Target, a DUF982 domain-containing protein from the Rhizobium/Agrobacterium group: MHPNEIPKPTEIEWQPVMVTFPDGRVHKICGPLEAFEVLSCEPEDKLYLNAKLCCRLAMERKMSADKARLAFIAATLERMLKVV

Starting antibody Fv: VH: QVQLQQSDAELVKPGASVKISCKASGYTFTLNLMHWVKQKPEQGLEWIGYIDPQNGDTKYNEKFKGKATLTADKSSSTAYMQLNSLTSEDSAVYFCKMESPHYWGQGTTLTVSS VL: DIVMTQSQKFMSTSLGNRVSVTCKASQNVYRLLAWFQQKPGQSPKTLIYSASNRASGVPDRFTGSGSGTDFTLTINNVQSEDLAEYFCQQSLSSALTFGGGTKLEIK

The predicted pose of the binder on its target:
Amino acid sequence: MHPNEIPKPTEIEWQPVMVTFPDGRVHKICGPLEAFEVLSCEPEDKLYLNAKLCCRLAMERKMSADKARLAFIAATLERMLKVV
Amino acid sequence: QVQLQQSDAELVKPGASVKISCKASGYTFTLNLMHWVKQKPEQGLEWIGYIDPQNGDTKYNEKFKGKATLTADKSSSTAYMQLNSLTSEDSAVYFCKMESPHYWGQGTTLTVSS
Amino acid sequence: DIVMTQSQKFMSTSLGNRVSVTCKASQNVYRLLAWFQQKPGQSPKTLIYSASNRASGVPDRFTGSGSGTDFTLTINNVQSEDLAEYFCQQSLSSALTFGGGTKLEIK
């Protein structure tokens, strides 16, 4: 690791998660930045607060990408069940 | 319904300290970063910092290190900002703000006058 | 720091006209851009989040567009109650930054 290298939020990735949007479109989400964007587009969100926080913390390197990915999956599964 | 209720306006003397509160309701307080923002007409909006209420972690704008101290009380769902060694440059409106979704407190006016 | 620039500090228009407020980011902020309206003596109110999504209760004459570095808030059919200052905010970085604001006057 170079001492002058500053990590960027876009450089943090995880094993992809496939997300089905309410309109039926499927998107491949490859990291906490994309996840944060997707969750931030939702108009109402007690269900997504934890996932958004975890994704933010992962982008800040204050939480592992794996833990944030699990929080994101949990949020998307609950949403999908409510829609289905 | 999300609400961020801030403490009343303050009139204080130079050199004093003040503690501004922001009581959150309508969401789970520990699941969102709480930001603080300063507004002066000539300088616009300046980010002061955030606190993670879950664990007390903070991040500060370098300009406000040593000036502002952010804390949170989970049991009362209240975030606090203490401003130290006040000068006339600290006279402003201060807002608390959720990171996402975007909700703003009503603002707290601080006037530092001798 | 991500610098947000609103090149117009003041804009003047007539009722019923269309106006566009611009915001430029110093780097790609993706769609993590919000627009706020602030009237004198009030706290900011959210108009647009995620670049183009209208917040609840915001009239459909307000539209947001753009992604990356160039963003626009468009106000169609300007009404007298639109007299306000408008500013953008990026959320890519947790160190939030704001545009300098654009004051809209209605003649």
């Amino acid at each position: 690791m170079h001492p002058n290298e500053i990590p960027k939020p876009t450089e943090i990735e995880w094993q992809p998660v496939m997300v089905t949007f309410p309109d039926g479109r499927v998107h491949k989400i490859c990291g906490p930045l994309e996840a944060f964007e997707v969750l931030s587009c939702e108009p109402e969100d007690k269900l997504y607060l934890n996932a958004k926080l975890c994704c933010r913390l992962a982008m800040e390197r204050k939480m592992s990408a794996d833990k944030a990915r699990l929080a994101f999956i949990a949020a998307t599964l609950e949403r999908m069940l409510k829609v289905v | 319904q999300v609400q961020l209720q801030q403490s009343d306006a303050e009139l204080v003397k130079p050199g004093a300290s003040v503690k501004i509160s922001c009581k959150a309701s309508g969401y789970t307080f520990t699941l969102n970063l709480m930001h603080w923002v300063k507004q002066k007409p000539e300088q616009g909006l300046e980010w002061i910092g955030y606190i993670d209420p879950q664990n007390g972690d903070t991040k500060y704008n370098e300009k406000f290190k040593g000036k502002a101290t952010l804390t949170a009380d989970k049991s009362s769902s209240t975030a606090y900002m203490q401003l130290n060694s006040l000068t006339s440059e600290d006279s402003a409106v201060y807002f608390c703000k959720m990171e996402s979704p975007h909700y703003w407190g009503q603002g707290t006016t601080l006037t530092v006058s001798s | 720091d991500i610098v947000m620039t609103q090149s117009q500090k003041f804009m003047s228009t007539s009722l019923g006209n269309r106006v566009s407020v611009t915001c430029k980011a110093s780097q790609n902020v993706y769609r993590l851009l919000a627009w706020f309206q602030q009237k004198p003596g009030q706290s900011p109110k959210t108009l647009i989040y995620s670049a183009s999504n209208r917040a609840s209760g915001v009239p459909d004459r307000f539209t947001g567009s753009g992604s990356g570095t160039d963003f626009t808030l468009t106000i169609n059919n300007v009404q007298s109650e639109d007299l306000a200052e408008y500013f953008c905010q990026q959320s890519l970085s947790s160190a939030l930054t704001f545009g300098g604001g654009t004051k809209l006057e209605i003649k």

The site is mainly helical, with hydrophobic Leu33, Phe36, Leu49 and Leu53 set among charged Glu37, Lys52, Arg56 and Glu60. Antibody residues carry HC (heavy chain) or LC (light chain), and all others belong to the target. Numbering is sequential along each chain.

All structures and binding changes here are computed predictions, not experimental observations. Each mutant is made from the baseline, the best design so far, and compared with it.

Q: What happens when HC Ser100 is changed to Asn?

A: This CDR-H3 serine rests against Lys52 and hydrogen-bonds to it. The predicted effect is strongly negative. No reliable pose emerges, so the cause is uncertain, but the larger amide may not fit where the hydroxyl did.

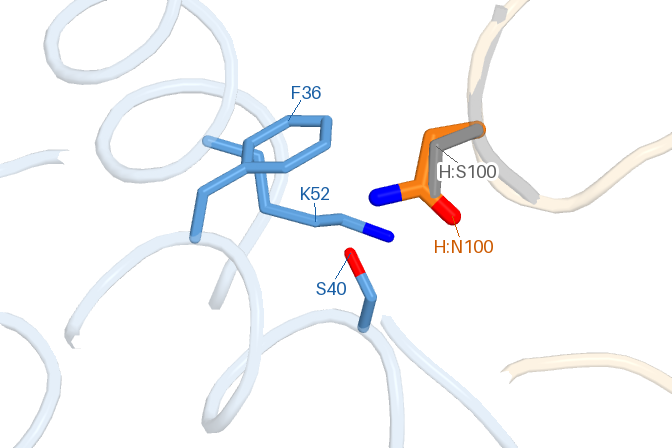
HC Ser100 to Asn on the baseline's pose near Phe36, Ser40 and Lys52, with the old side chain gray, the new one orange and target residues blue. The close-ups each come from a single predicted structure, whose polar contacts are dashed; some don't hold up in repeat predictions, and the text doesn't count them.

Q: How does HC Tyr50 to Leu fare?

A: The tyrosine, in CDR-H2, hydrogen-bonds to Lys62 in a target loop. The mutant ranks far worse and cannot be placed on the target with confidence. Leucine has neither the hydroxyl nor the ring, and either loss could matter.

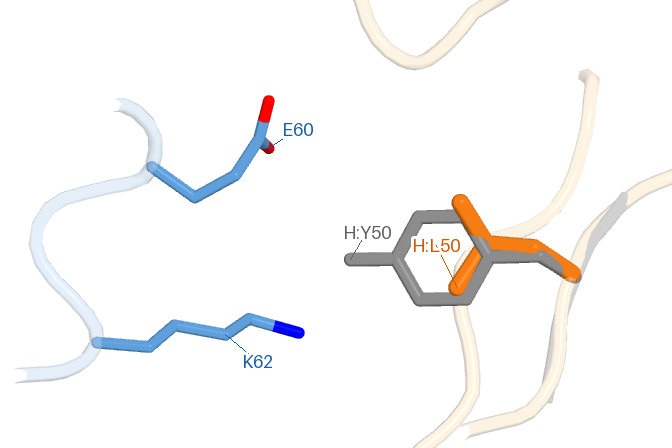
HC Tyr50 to Leu, overlaid on the baseline's pose near Glu60 and Lys62.

Q: What about HC Glu99 to Pro?

A: This CDR-H3 glutamate lies against Arg56 and forms a salt bridge with it. The substitution is predicted to be highly deleterious, and the binding pose is left unresolved. Proline removes the charge and constrains the backbone, so both the ion pair and the loop's shape may suffer.

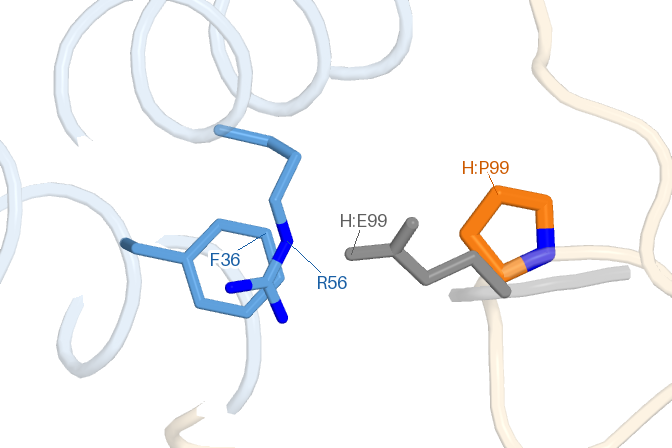
HC Glu99 to Pro, overlaid on the baseline's pose near Phe36 and Arg56.

Q: What does HC Leu33 to Ala do?

A: In CDR-H1, this leucine makes hydrophobic contact with Leu53. The mutant is predicted to bind much worse. There is no dependable pose to inspect, but a methyl group probably leaves a gap against the helix.

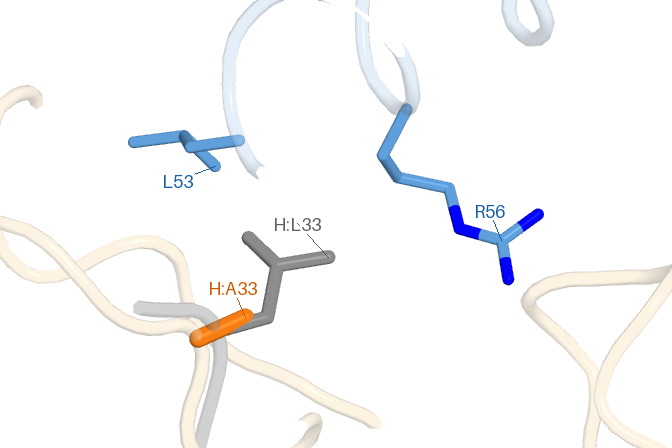
HC Leu33 to Ala, overlaid on the baseline's pose near Leu53 and Arg56.

Q: How does HC Asp52 to Val compare?

A: The CDR-H2 aspartate only grazes Leu57. The mutant ranks better and becomes the baseline. Valine also just brushes Leu57, but the pose shifts. HC Val2 and HC Tyr27 reach Pro43 and HC Leu31 reaches Lys46, while LC Tyr30 leaves Thr10 and LC Ser50 leaves Ser40 and Cys41. Removing a charge beside a hydrophobic residue plausibly helps, though the shift may also contribute.

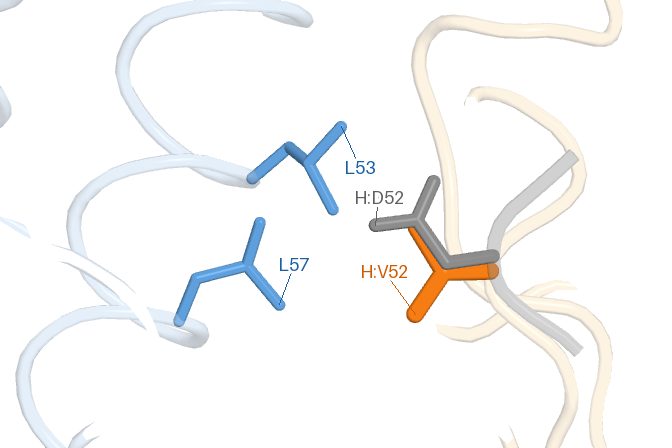
HC Asp52 to Val, with Leu53 and Leu57.

Q: With HC Val52 carried forward, what does LC Ser91 to Gly do?

A: This CDR-L3 residue hydrogen-bonds to Arg56 through its backbone. The change is predicted to be neutral, so the baseline stands. Glycine makes the same bond, which suggests that the serine side chain adds little.

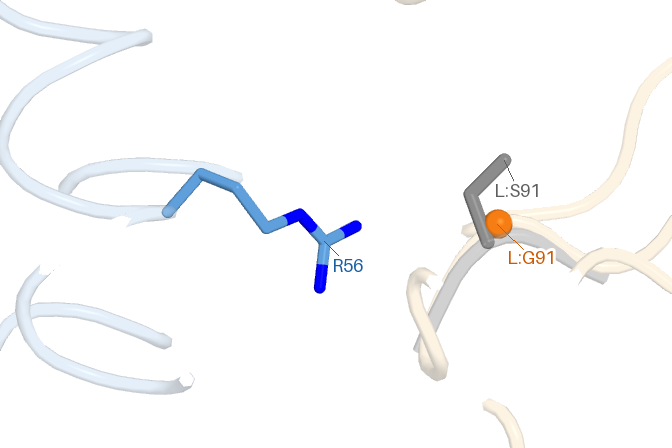
LC Ser91 to Gly, with Arg56.

Q: What is the effect of HC Gln54 to Glu?

A: The glutamine, in CDR-H2, makes only a glancing contact with Leu53. The mutant ranks about the same and is not kept. Glutamate finds no lasting partner on the target, so the new charge probably has little to attract or disturb.

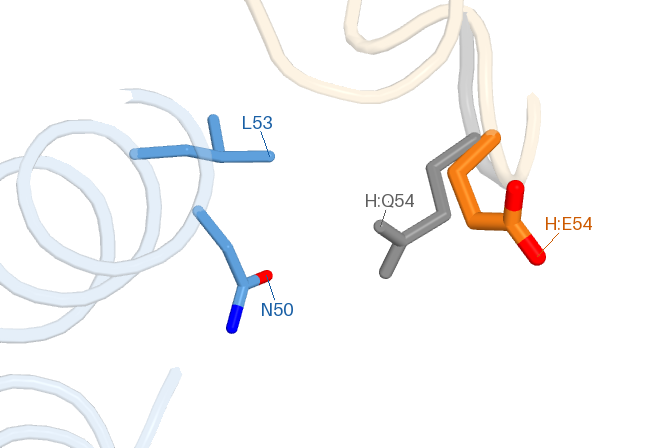
HC Gln54 to Glu, with Asn50 and Leu53.

Q: What happens with HC Leu33 to Thr?

A: In the current baseline, this leucine sits against both Leu53 and Arg56. The predicted effect is strongly negative. Threonine scarcely reaches Leu53 and loses Arg56, and the salt bridge from HC Lys59 to Glu60 also disappears. Together with the alanine mutant, this suggests that the position needs leucine's hydrophobic reach.

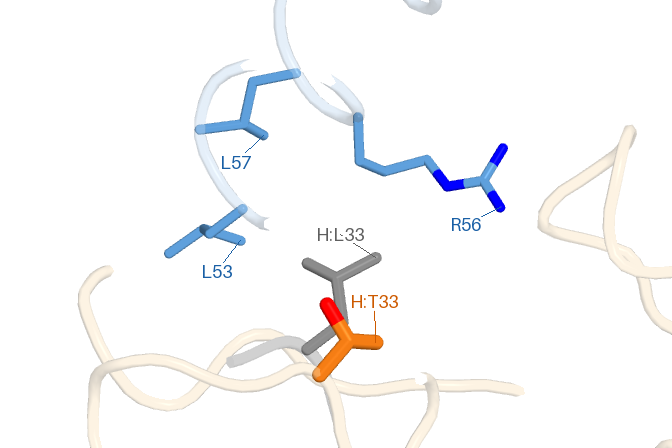
HC Leu33 to Thr, with Leu53, Arg56 and Leu57.

Q: How does LC Leu92 to Glu fare?

A: This CDR-L3 leucine nestles against Thr10 and Leu33, while its backbone hydrogen-bonds to Arg56. The mutant is predicted to bind far worse. The backbone bond survives, but the side-chain packing is lost and the pose moves, taking heavy-chain contacts off Pro43 and Lys46. A carboxylate is probably a poor match for this largely nonpolar patch.

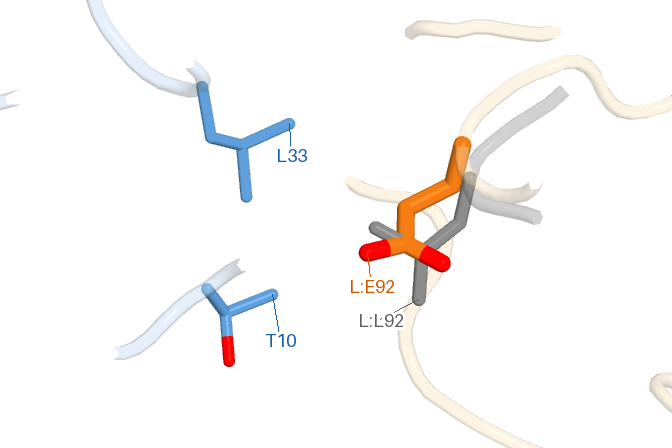
LC Leu92 to Glu, with Thr10 and Leu33.

Q: What about LC Ser94 to Ala?

A: The serine, also in CDR-L3, touches Arg56 and hydrogen-bonds to Glu60. The substitution is predicted to be neutral, leaving the baseline unchanged. Alanine fits against both residues without the hydrogen bond, so the hydroxyl appears dispensable.

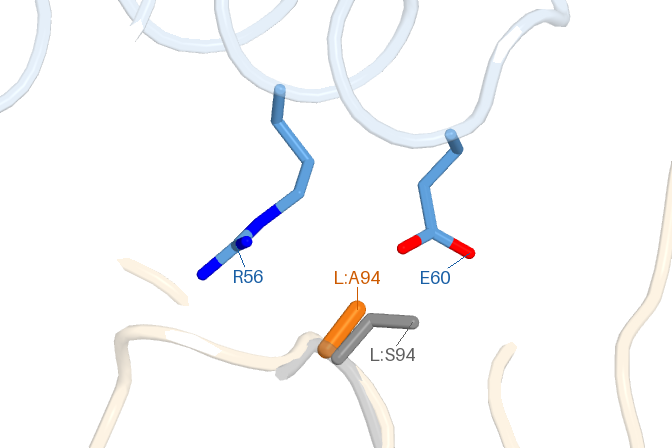
LC Ser94 to Ala, with Arg56 and Glu60.

Q: What does HC Leu31 to Ser do?

A: This CDR-H1 leucine contacts Lys46, Leu49 and Asn50. The mutant ranks level with the baseline and is set aside. Serine still touches Leu49 and Asn50, while the backbone of HC Gly26 bonds to Lys46 and LC Ser50 returns to Ser40 and Cys41. These gains may offset the packing lost around Lys46, Pro43 and Cys41.

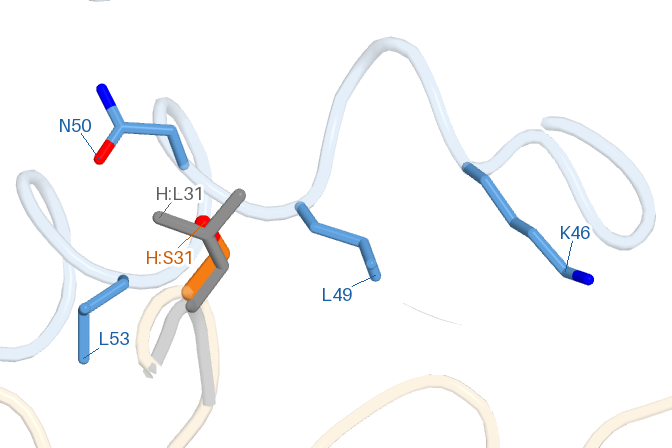
HC Leu31 to Ser, with Lys46, Leu49, Asn50 and Leu53.

Q: How does LC Ser94 to Phe compare?

A: The baseline still has serine here, against Arg56 and bonded to Glu60. Phenylalanine is predicted to be highly deleterious. The ring contacts both residues, but HC Leu33 loses Arg56, and HC Val2 and HC Tyr27 lose Pro43. Since alanine manages without the hydroxyl, the likelier problem is bulk crowding this charged spot.

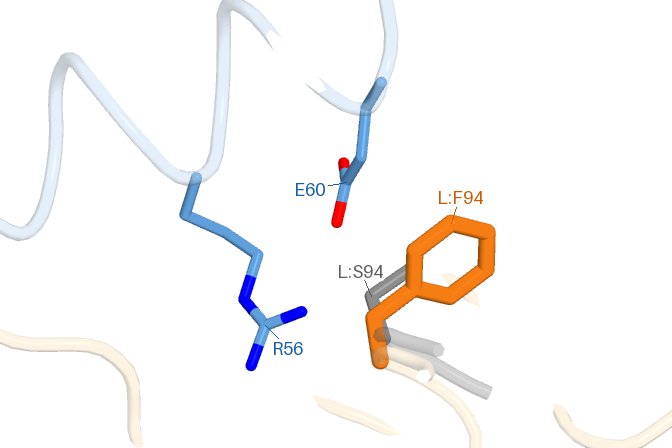
LC Ser94 to Phe, with Arg56 and Glu60.

Q: What is the effect of LC Asn53 to Ile?

A: In the baseline, this CDR-L2 asparagine touches Val84 and hydrogen-bonds to its backbone. Predicted binding is essentially unchanged, and asparagine stays. Isoleucine settles against Cys41 instead, while several heavy-chain contacts with Cys41 and Pro43 lapse. The position seems to accept either polar or hydrophobic contact.

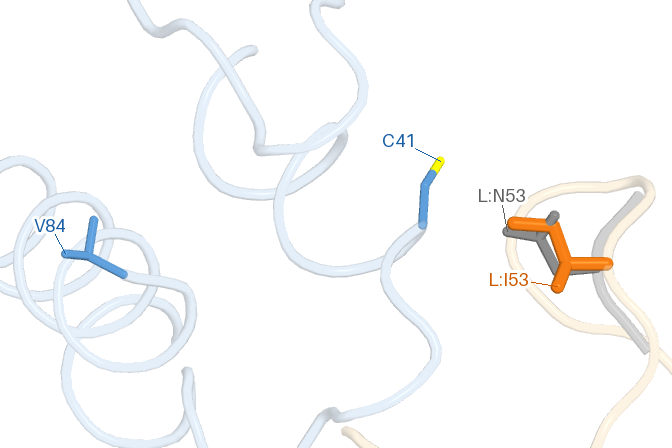
LC Asn53 to Ile, with Cys41 and Val84.

Q: What happens when HC Lys59 is changed to His?

A: This CDR-H2 lysine forms a salt bridge with Glu60. The mutant ranks worse. Histidine holds no consistent contact with the target, and the pose shifts. Being shorter and mostly uncharged, it probably cannot replace lysine in the ion pair.

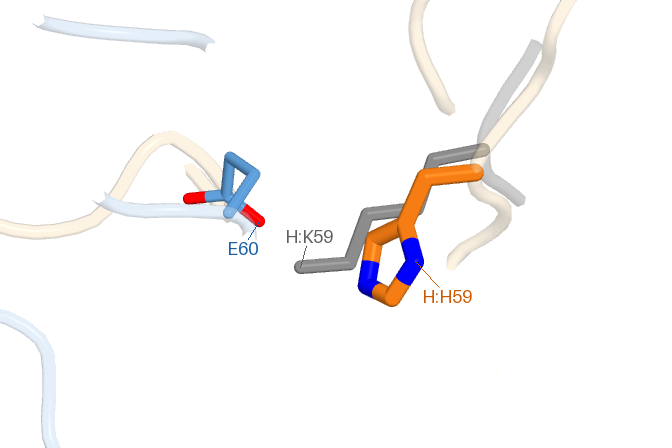
HC Lys59 to His, with Glu60.

Q: How does HC Pro101 to Asn fare?

A: The CDR-H3 proline lies against Cys41 and Pro43. The predicted effect is neutral, and the substitution is not retained. Asparagine hydrogen-bonds to Glu44 and LC Ser50 bonds to the Ser40 backbone, but the proline's packing and the bond from HC Ser100 to Lys52 are lost. The exchanges appear to cancel, which also suggests that losing the Lys52 bond cannot alone explain the HC Ser100 to Asn result.

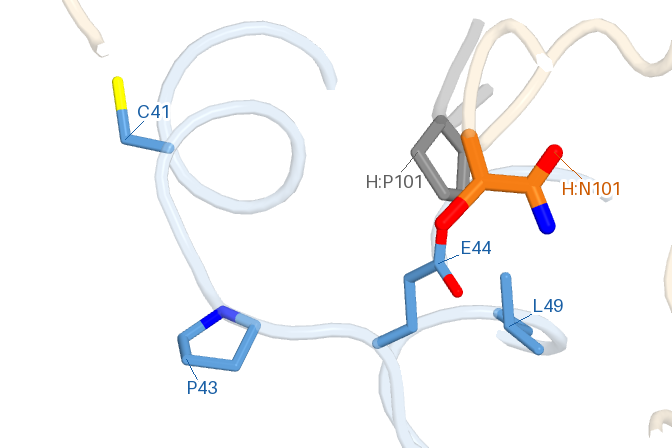
HC Pro101 to Asn, with Cys41, Pro43, Glu44 and Leu49.

Q: What does LC Tyr30 to Arg do?

A: This CDR-L1 tyrosine rests on Leu33. The substitution is predicted to be beneficial and joins the baseline. Arginine keeps that contact and extends to Glu37, forming a salt bridge. Elsewhere, HC Pro101 and HC Tyr103 engage Glu44, while the contacts of HC Val2 and HC Tyr27 with Pro43 and of HC Leu31 with Lys46 go. Arginine likely suits this spot because its aliphatic stem covers the leucine while its charged tip meets the glutamate.

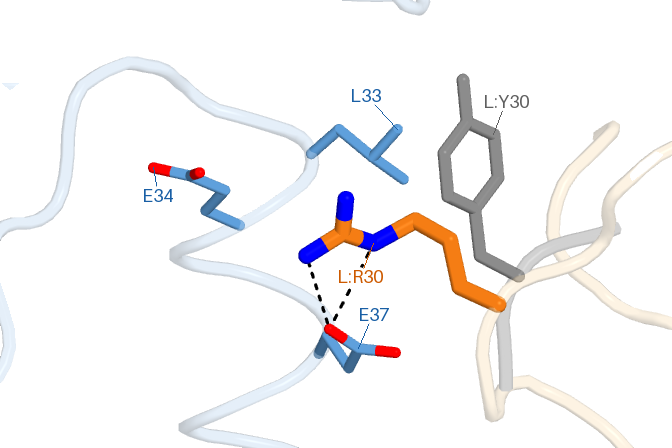
LC Tyr30 to Arg, with Leu33, Glu34 and Glu37.

The best design overall combines HC Asp52 to Val with LC Tyr30 to Arg. It is predicted to bind far better than the starting antibody, and its interface is modelled with confidence.

Final sequence: VH: QVQLQQSDAELVKPGASVKISCKASGYTFTLNLMHWVKQKPEQGLEWIGYIVPQNGDTKYNEKFKGKATLTADKSSSTAYMQLNSLTSEDSAVYFCKMESPHYWGQGTTLTVSS VL: DIVMTQSQKFMSTSLGNRVSVTCKASQNVRRLLAWFQQKPGQSPKTLIYSASNRASGVPDRFTGSGSGTDFTLTINNVQSEDLAEYFCQQSLSSALTFGGGTKLEIK

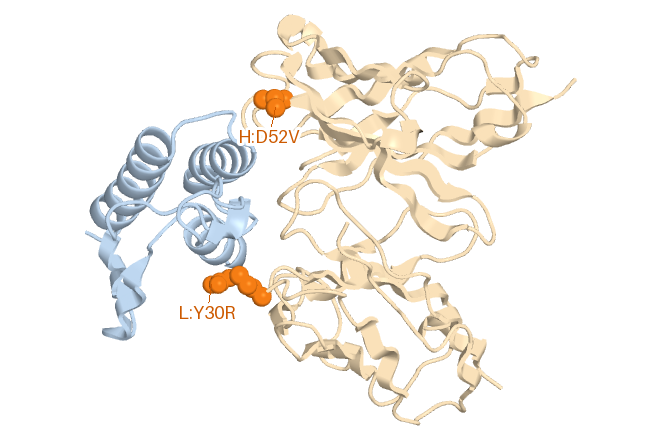
The whole final complex, with the target pale blue, the antibody pale orange and the side chains that differ from the start as orange spheres.

Q: What does this target want from a binder?

A: The predictions favor hydrophobic side chains against its nonpolar patches: HC Leu33 on Leu53, LC Leu92 on Thr10 and Leu33, and HC Val52, which sits against Leu57 in the final design. They also favor complementary charges, with HC Glu99 opposite Arg56, HC Lys59 opposite Glu60 and LC Arg30 opposite Glu37. HC Tyr50 is worth keeping beside Glu60 and Lys62, and small residues seem to suit HC position 100, by Lys52, and LC position 94, by Arg56.

HC positions 31, 54 and 101 and LC positions 53 and 91 each tolerate the one substitution tried, without a predicted gain. The predictions argue against shortening HC Leu33, placing an acid at HC 52 or LC 92, adding bulk at HC 100 or LC 94, and giving up the salt bridges to Arg56 and Glu60.